# A minibinder for a Chlorobiaceae carrier domain

The binder covers a surface of the carrier domain-containing protein from Chlorobiaceae that consists of two loops and the helical turns beside them. One loop presents proline, leucine and phenylalanine between acidic residues, while the other offers a glycine, a valine and a further aspartate.

Target sequence, which may be one domain of the protein: MASLSKDEIREQLLRYLDETFPLFDPEAPDDTPMTEHGVDSLGTTNIVVHLEQRYLIRIDDSEITRANLGSVGALANFLDAKLNA

Starting minibinder, 93 residues: SREELFEALLSYALDFLEEVAGDILSEEEFEEVLDDVEEFLRRKIPFIERKYKRKAREYAEEGVDPEEAEERLEEFIKAAGEEAVAYELERNQ

Structure prediction before any mutation:
């Protein structure tokens, strides 16, 4: 059981988003809003399901916020906190 | 070319919009969503072109058969056009 660094988490997120969302730009700044990548509310739901399955965690409805999930940087921070808390 | 890529994206987007919303939207609503999709695609085209070229390069480096690579790139174009429609339909909700 190896702990994941935030950099490793970020790289895993980039691969998933690039493969899953045709309009996602992995070269954009990490603070780019996910909406600018063309991710809608259904896309956000798909991200949540993916994170829960991939990392074996639970994401509460109250945690589904722009602050937690609204950019690559937000996602990486959120997931880092969830996995390394 | 970029113009050819844009035309393909818009063609897939139009086909998808007709399929999913053609019987639901009025003519005016349909035209408005289509205009929004076109504007979105024009803004995103430099990025979509970069991603297309990156994928094409990656397929070549992986030794993907040229016909298979062409199919995958066409599927990417289709998916991108359809995603633009899905995104704009939600915004016009």

Helix 2 of the binder lies mainly along the target stretch from D18 to D25. Helix 3 runs from target P22 and L23 across to G38, D40 and S41. All structures and binding outcomes here are computed predictions, and none comes from a laboratory measurement. Each round mutates the best design so far, called the incumbent, and is judged against it.

## Round 1: K44Q

Q: What does K44Q, in helix 2, do to binding?

A: It is predicted to be neutral, so the starting design remains the incumbent. Binder K44 hydrogen-bonds to the backbone of target E36, whereas glutamine finds no lasting partner. That bond seems to contribute little.

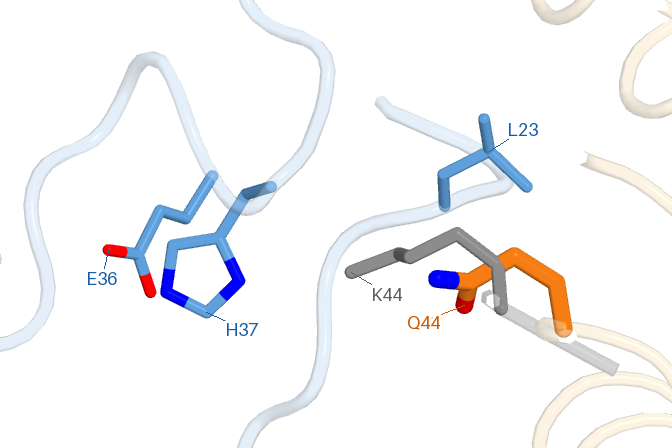
K44Q is shown with the old side chain in gray, the new one in orange, and target L23, E36 and H37 in blue. Here and below, any dashes link polar atoms that lie close in one sampled model; a bond that most other predictions lack is treated as absent in the text.

## Round 2: R54W

Q: How does the design fare with R54W in helix 2?

A: It is predicted to bind far worse, and the mutation is dropped. Binder R54 forms a salt bridge with target D18, but with tryptophan there the binder cannot be placed reliably on the target. The lost charge, the added bulk or both may be responsible.

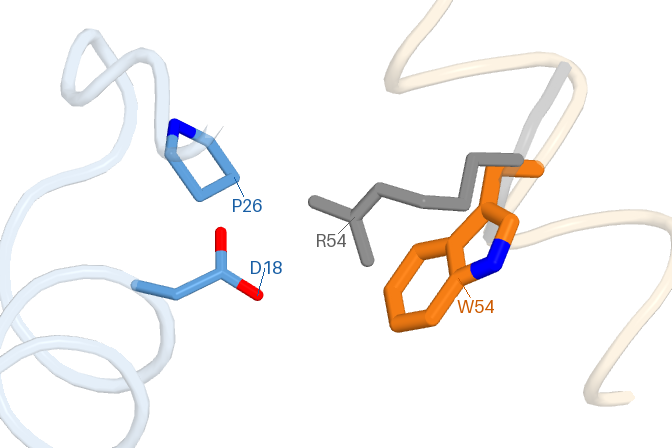
R54W is shown with target D18 and P26.

## Round 3: A86Y

Q: What follows when A86Y puts a large ring on helix 3?

A: The mutation is predicted to be neutral and is not kept. Alanine and tyrosine both only graze target D40, so the larger side chain adds no real interface.

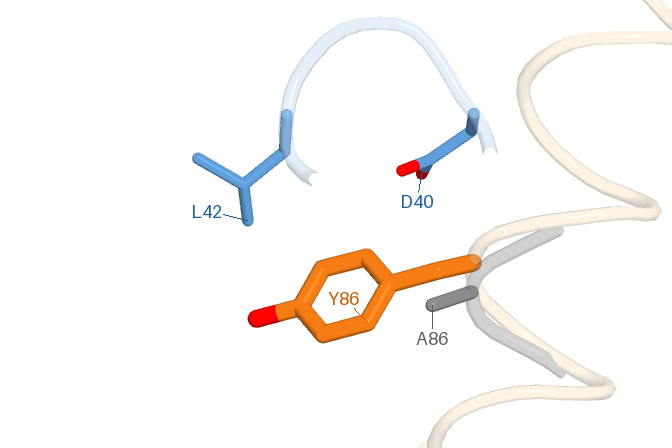
A86Y appears beside target D40 and L42.

## Round 4: F47M

Q: What is the effect of F47M in helix 2?

A: It is predicted to boost binding greatly, and this design becomes the incumbent. Methionine rests against target L23, F24 and D25, just as phenylalanine does, so the contacts alone do not explain the gain. A flexible chain may follow the contour of this loop better than a rigid ring.

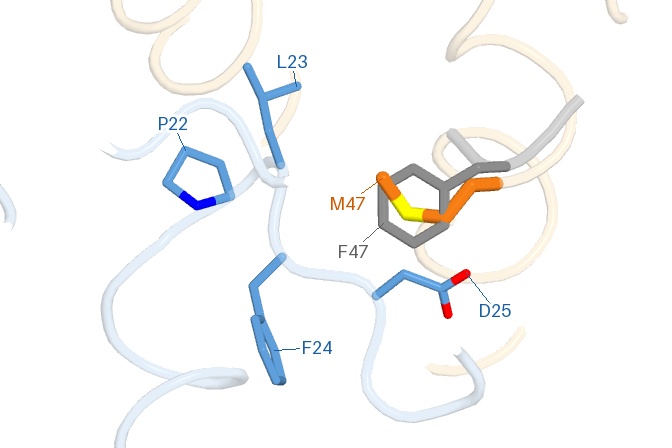
F47M is shown against target P22, L23, F24 and D25.

## Round 5: A79I+E83W

Q: What happens when A79I+E83W places two larger hydrophobic residues on helix 3?

A: The pair is predicted to be strongly deleterious and is discarded. Binder A79 sits against target P22, which isoleucine only brushes. At binder position 83, glutamate touches target L23 and lies near the like-charged D40, while tryptophan leans on F21 and P22 instead. Crowding around the proline is plausible, though neither mutation can be blamed alone.

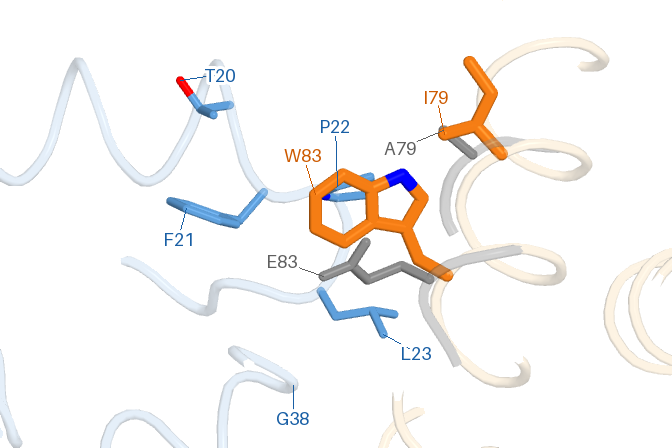
A79I+E83W is shown with target T20, F21, P22, L23 and G38.

## Round 6: F40L+Y87F

Q: How does F40L+Y87F, spanning helices 2 and 3, compare with the incumbent?

A: It is predicted to bind better, and both mutations join F47M in the incumbent. Binder position 40 goes from resting on target L23 to scarcely reaching it. Without its hydroxyl, the ring at binder position 87 gives up a hydrogen bond to the backbone of target T35, but it stays against T35 and G38 and adds V39. That nonpolar contact may help, although the two mutations are not tested separately.

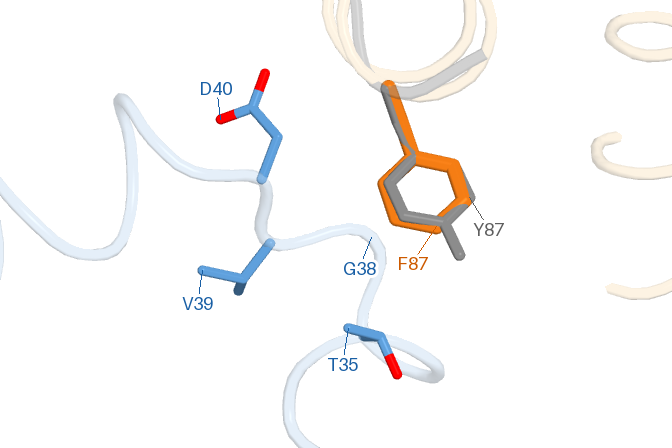
Y87F is shown among target T35, G38, V39 and D40.

## Round 7: A79F

Q: What does A79F, in helix 3, do on its own?

A: It is predicted to diminish binding sharply, and the incumbent stands. Phenylalanine keeps alanine's contact with target P22, and binder K51 and A80 now press on that proline too. However, binder R50 loses its salt bridges to target D25 and E27. The ring may shift the whole binder, disturbing contacts on the other helix.

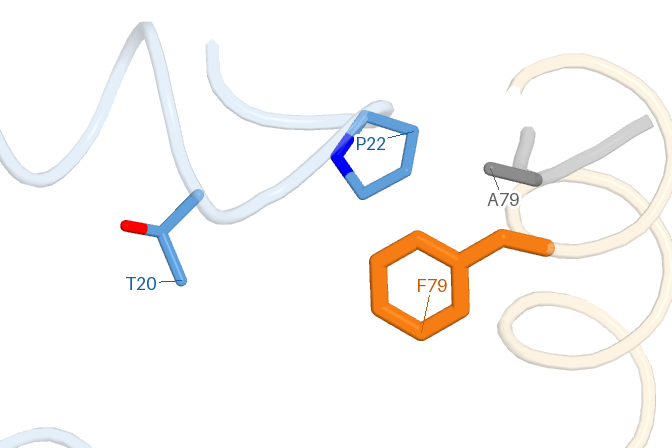
A79F appears with target T20 and P22.

## Round 8: A79K

Q: What about A79K at the same position?

A: It is predicted to be neutral, so alanine stays. Close contact with target P22 becomes a glancing one. Lysine is long but flexible, and it can probably bend toward solvent in a way that phenylalanine cannot.

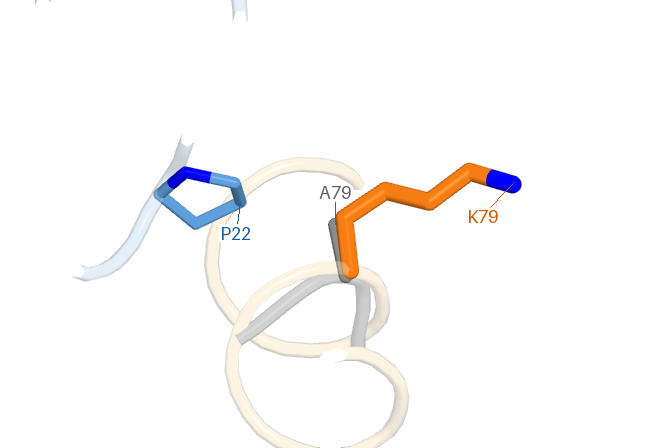
A79K is shown next to target P22.

## Round 9: A84I

Q: How does binding respond to A84I in helix 3?

A: The mutation is predicted to be deleterious and is rejected. Isoleucine settles against target L23, which alanine hardly reaches. Meanwhile binder K44 loses a hydrogen bond to the L23 backbone, and binder M47 and F87 lose touch with target F24 and V39, respectively. The branched side chain seems to gain its contact by displacing others.

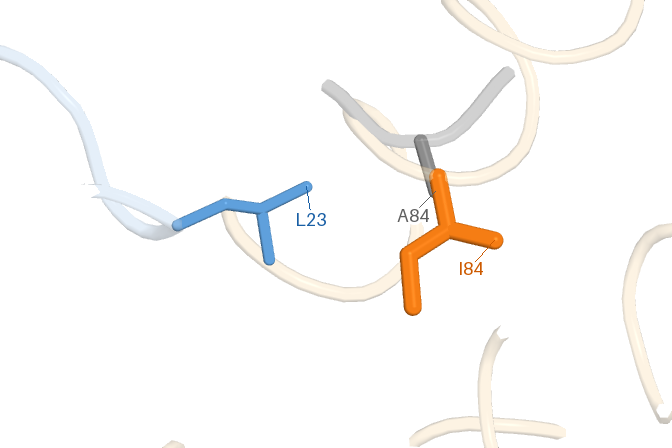
A84I is shown with target L23.

## Round 10: R50K

Q: What comes of R50K, which exchanges one positive residue for another in helix 2?

A: Predicted binding is essentially unchanged, and arginine is retained. Binder R50 forms salt bridges with target D25 and E27, while lysine lies against E27 and pairs only with it. Either positive side chain appears adequate at this acidic edge.

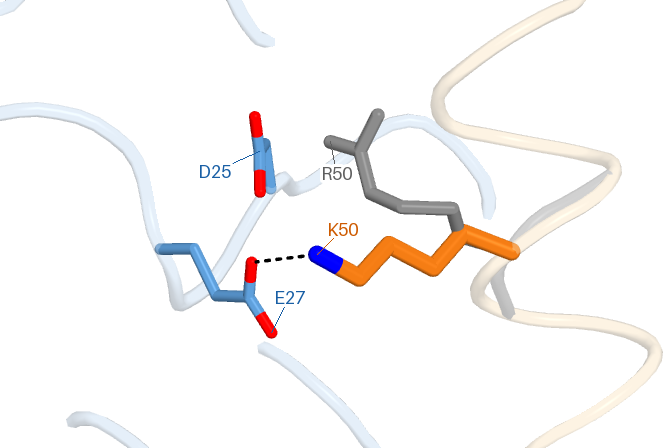
R50K appears with target D25 and E27.

## Round 11: A79G

Q: What happens when A79G removes a methyl group from helix 3?

A: The change is predicted to be neutral and is not adopted. Glycine keeps only a trace of alanine's contact with target P22, which suggests that this contact is dispensable.

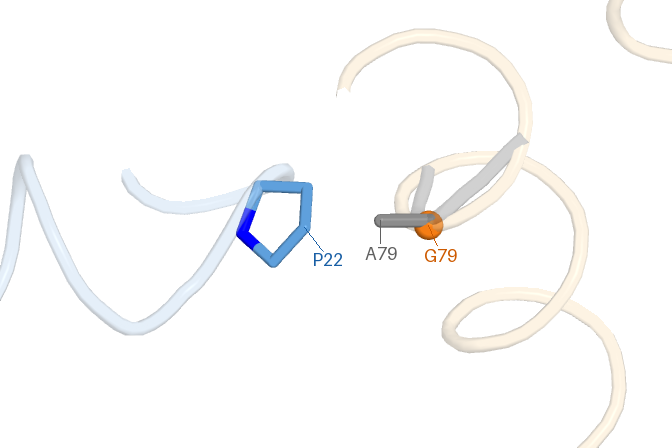
A79G is shown beside target P22.

## Round 12: M47G+K51A

Q: How does the design fare with M47G+K51A in helix 2?

A: It is predicted to bind far worse and is set aside. In the incumbent, binder M47 covers target L23, F24 and D25. Binder K51 forms a salt bridge with target D18 and hydrogen-bonds to the backbone of D18, F21, P22 and F24, where carbonyl oxygens suit its positive amino group. With both side chains cut back, no dependable binding arrangement emerges. At least one seems central, but their contributions cannot be separated here.

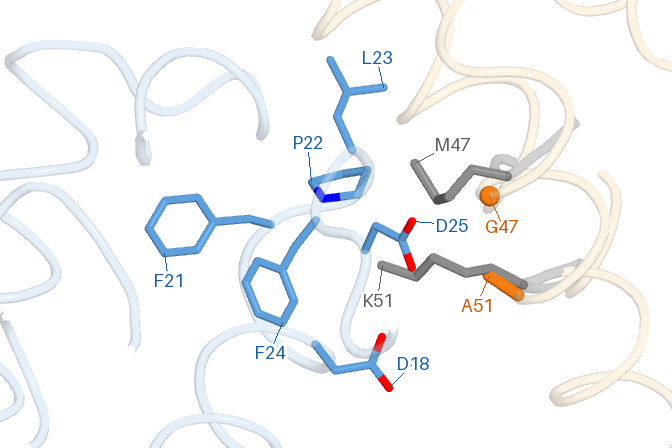
M47G+K51A is shown with target D18 and the loop from F21 to D25.

## Round 13: R54H+E83W

Q: What is the result of R54H+E83W, in helices 2 and 3?

A: The pair is predicted to diminish binding greatly and is not kept. Histidine fails to replace the salt bridge from binder R54 to target D18, and binder K51 loses its hydrogen bond to the D18 backbone. Tryptophan lies on target F21 and P22, whereas glutamate contacts P22 and L23. Either mutation could be costly, since both positions also figure in earlier large losses.

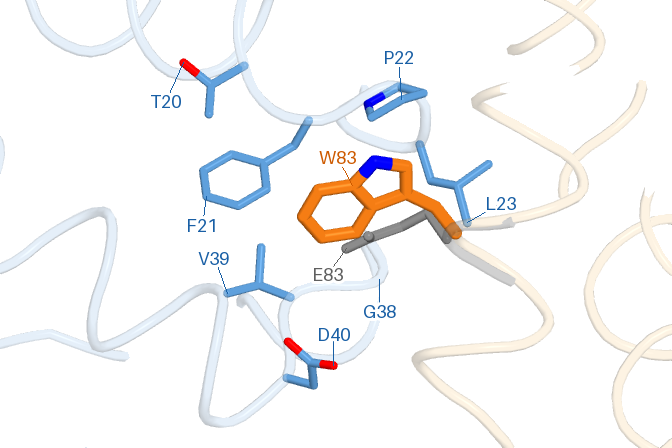
E83W is shown with target T20 to L23 and G38 to D40.

## Round 14: E83V

Q: What does E83V, in helix 3, do to binding?

A: It is predicted to be neutral, leaving the incumbent in place. Valine preserves glutamate's contacts with target P22 and L23 while removing a negative charge near target D40. Relieving that repulsion is apparently not enough by itself.

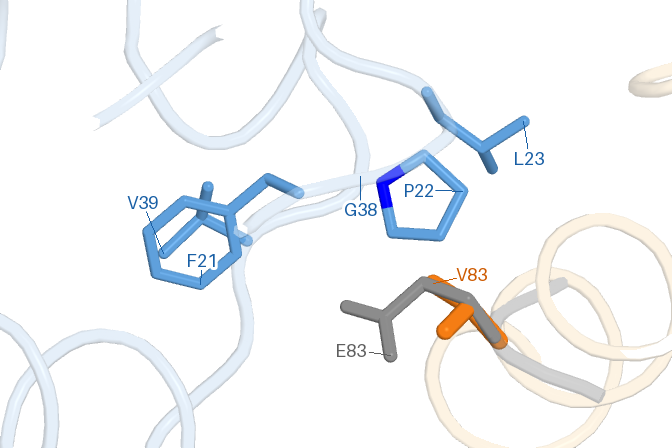
E83V appears among target F21, P22, L23, G38 and V39.

## Round 15: F76V

Q: How does F76V, in helix 3, compare with the incumbent?

A: It is predicted to bind worse, so phenylalanine stays. The ring of binder F76 lies against target P22, but valine makes no persistent contact, and binder K51 also loses its hydrogen bond to the backbone of target D18. Aromatic rings pair well with proline, and this one may steady the neighboring interface.

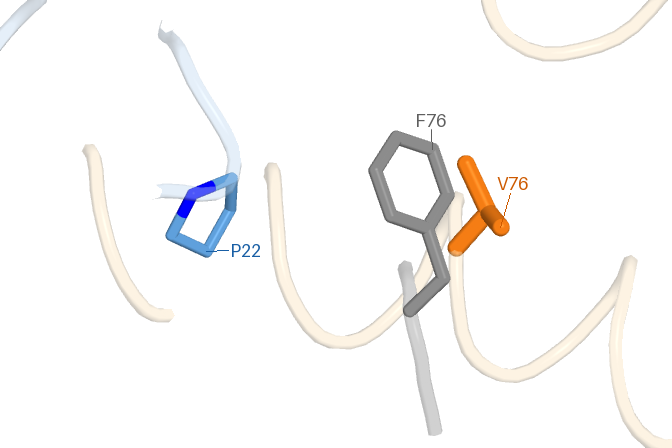
F76V is shown with target P22.

## Round 16: E83Q

Q: What follows when E83Q turns an acid on helix 3 into an amide?

A: The mutation is predicted to be beneficial and enters the incumbent. Glutamate touches target P22 and L23 and carries its charge close to D40. Uncharged glutamine nestles against target F21 and L23 and hydrogen-bonds to the backbone of L23, H37 and G38, although binder A79 eases away from target P22. Since valine also removes the charge without a gain, the likely advantage is the amide's ability to both donate and accept hydrogen bonds.

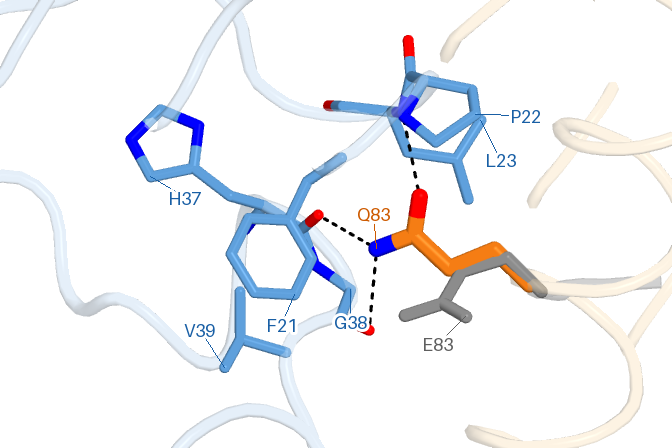
E83Q is shown with target F21, P22, L23, H37, G38 and V39.

## Round 17: F76W

Q: What is the effect of F76W in helix 3?

A: It is predicted to be neutral and is not carried forward. Tryptophan rests on target P22 as phenylalanine does, and binder A80 gains a contact there too. Together with F76V, this suggests that the position needs enough reach to cover the proline, which either ring provides.

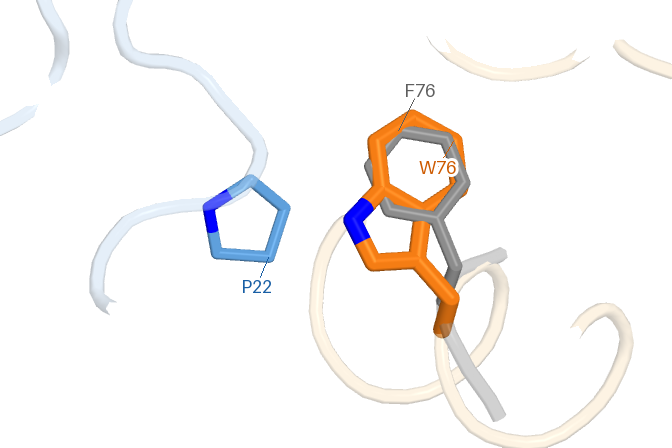
F76W appears beside target P22.

## Round 18: L40T

Q: How does binding respond when L40T puts a small polar residue on helix 2?

A: Predicted binding stays about level, and leucine remains. Its faint contact with target L23 disappears with threonine. Binder K44 also trades a hydrogen bond to the L23 backbone for a salt bridge with target E36. These changes may be minor or may offset each other.

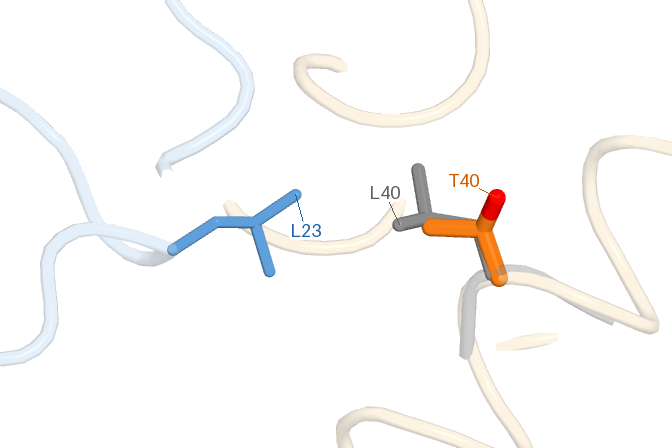
L40T is shown with target L23.

## Round 19: L40V+A79G

Q: What comes of L40V+A79G, which shortens side chains on helices 2 and 3?

A: The pair is predicted to be neutral, and the incumbent is unchanged. Valine loses leucine's slight contact with target L23, and glycine skims target P22 much as alanine now does. Binder Q83 moves against target G38, while binder K44 loses its hydrogen bond to the L23 backbone. Both mutated positions again seem tolerant of smaller residues.

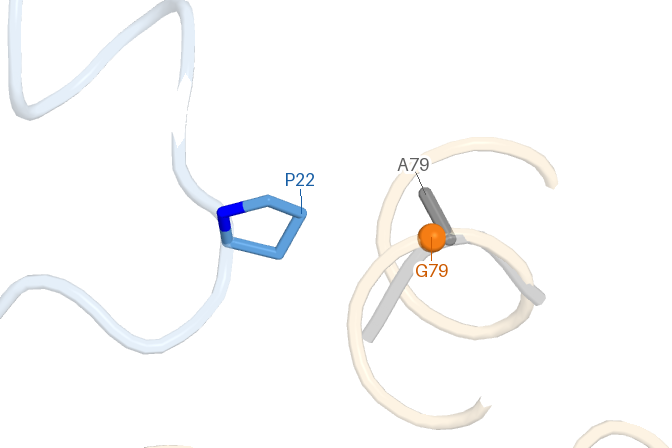
A79G is shown near target P22.

## The resulting design

The best design overall is the one from round 16, which carries F40L+F47M+E83Q+Y87F and is predicted to bind far better than the starting minibinder.

Final sequence: SREELFEALLSYALDFLEEVAGDILSEEEFEEVLDDVEELLRRKIPMIERKYKRKAREYAEEGVDPEEAEERLEEFIKAAGEQAVAFELERNQ

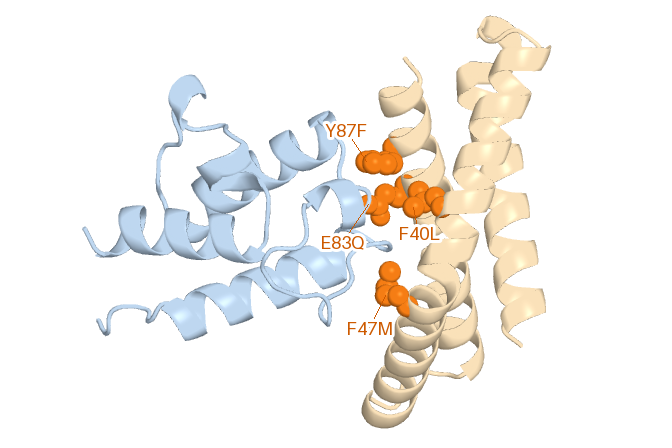
The whole final complex is shown with the target in pale blue, the binder in pale orange, and the side chains that differ from the start as orange spheres.

## What this target wants from a binder

The predictions favor nonpolar side chains fitted around target P22 and L23, with positive charges facing the acidic residues on either side. On binder helix 2, methionine is much preferred to phenylalanine at position 47, and I48 also rests on target L23. Binder K51 engages the loop backbone and, together with R54, pairs with target D18. Either arginine or lysine serves at binder position 50, opposite target E27.

On helix 3, the predictions favor an aromatic ring at position 76 over target P22 and a glutamine at position 83 that bonds to the backbone of both target segments. Binder F87 covers target T35 and G38 to D40, though its predicted benefit is seen only together with F40L. Binder E90 hydrogen-bonds to target S41, but its importance is untested. Binder positions 40, 44 and 86 tolerate the substitutions tried.

The predictions disfavor a rigid, bulky ring at binder position 79, isoleucine at 84, valine at 76 and tryptophan at 54, as well as stripping M47 and K51 together. Tryptophan at 83 is suspect, although it is only tried alongside other mutations. On this surface, added bulk brings no predicted gain, and the favored designs appear to fit the loops and satisfy their exposed backbone.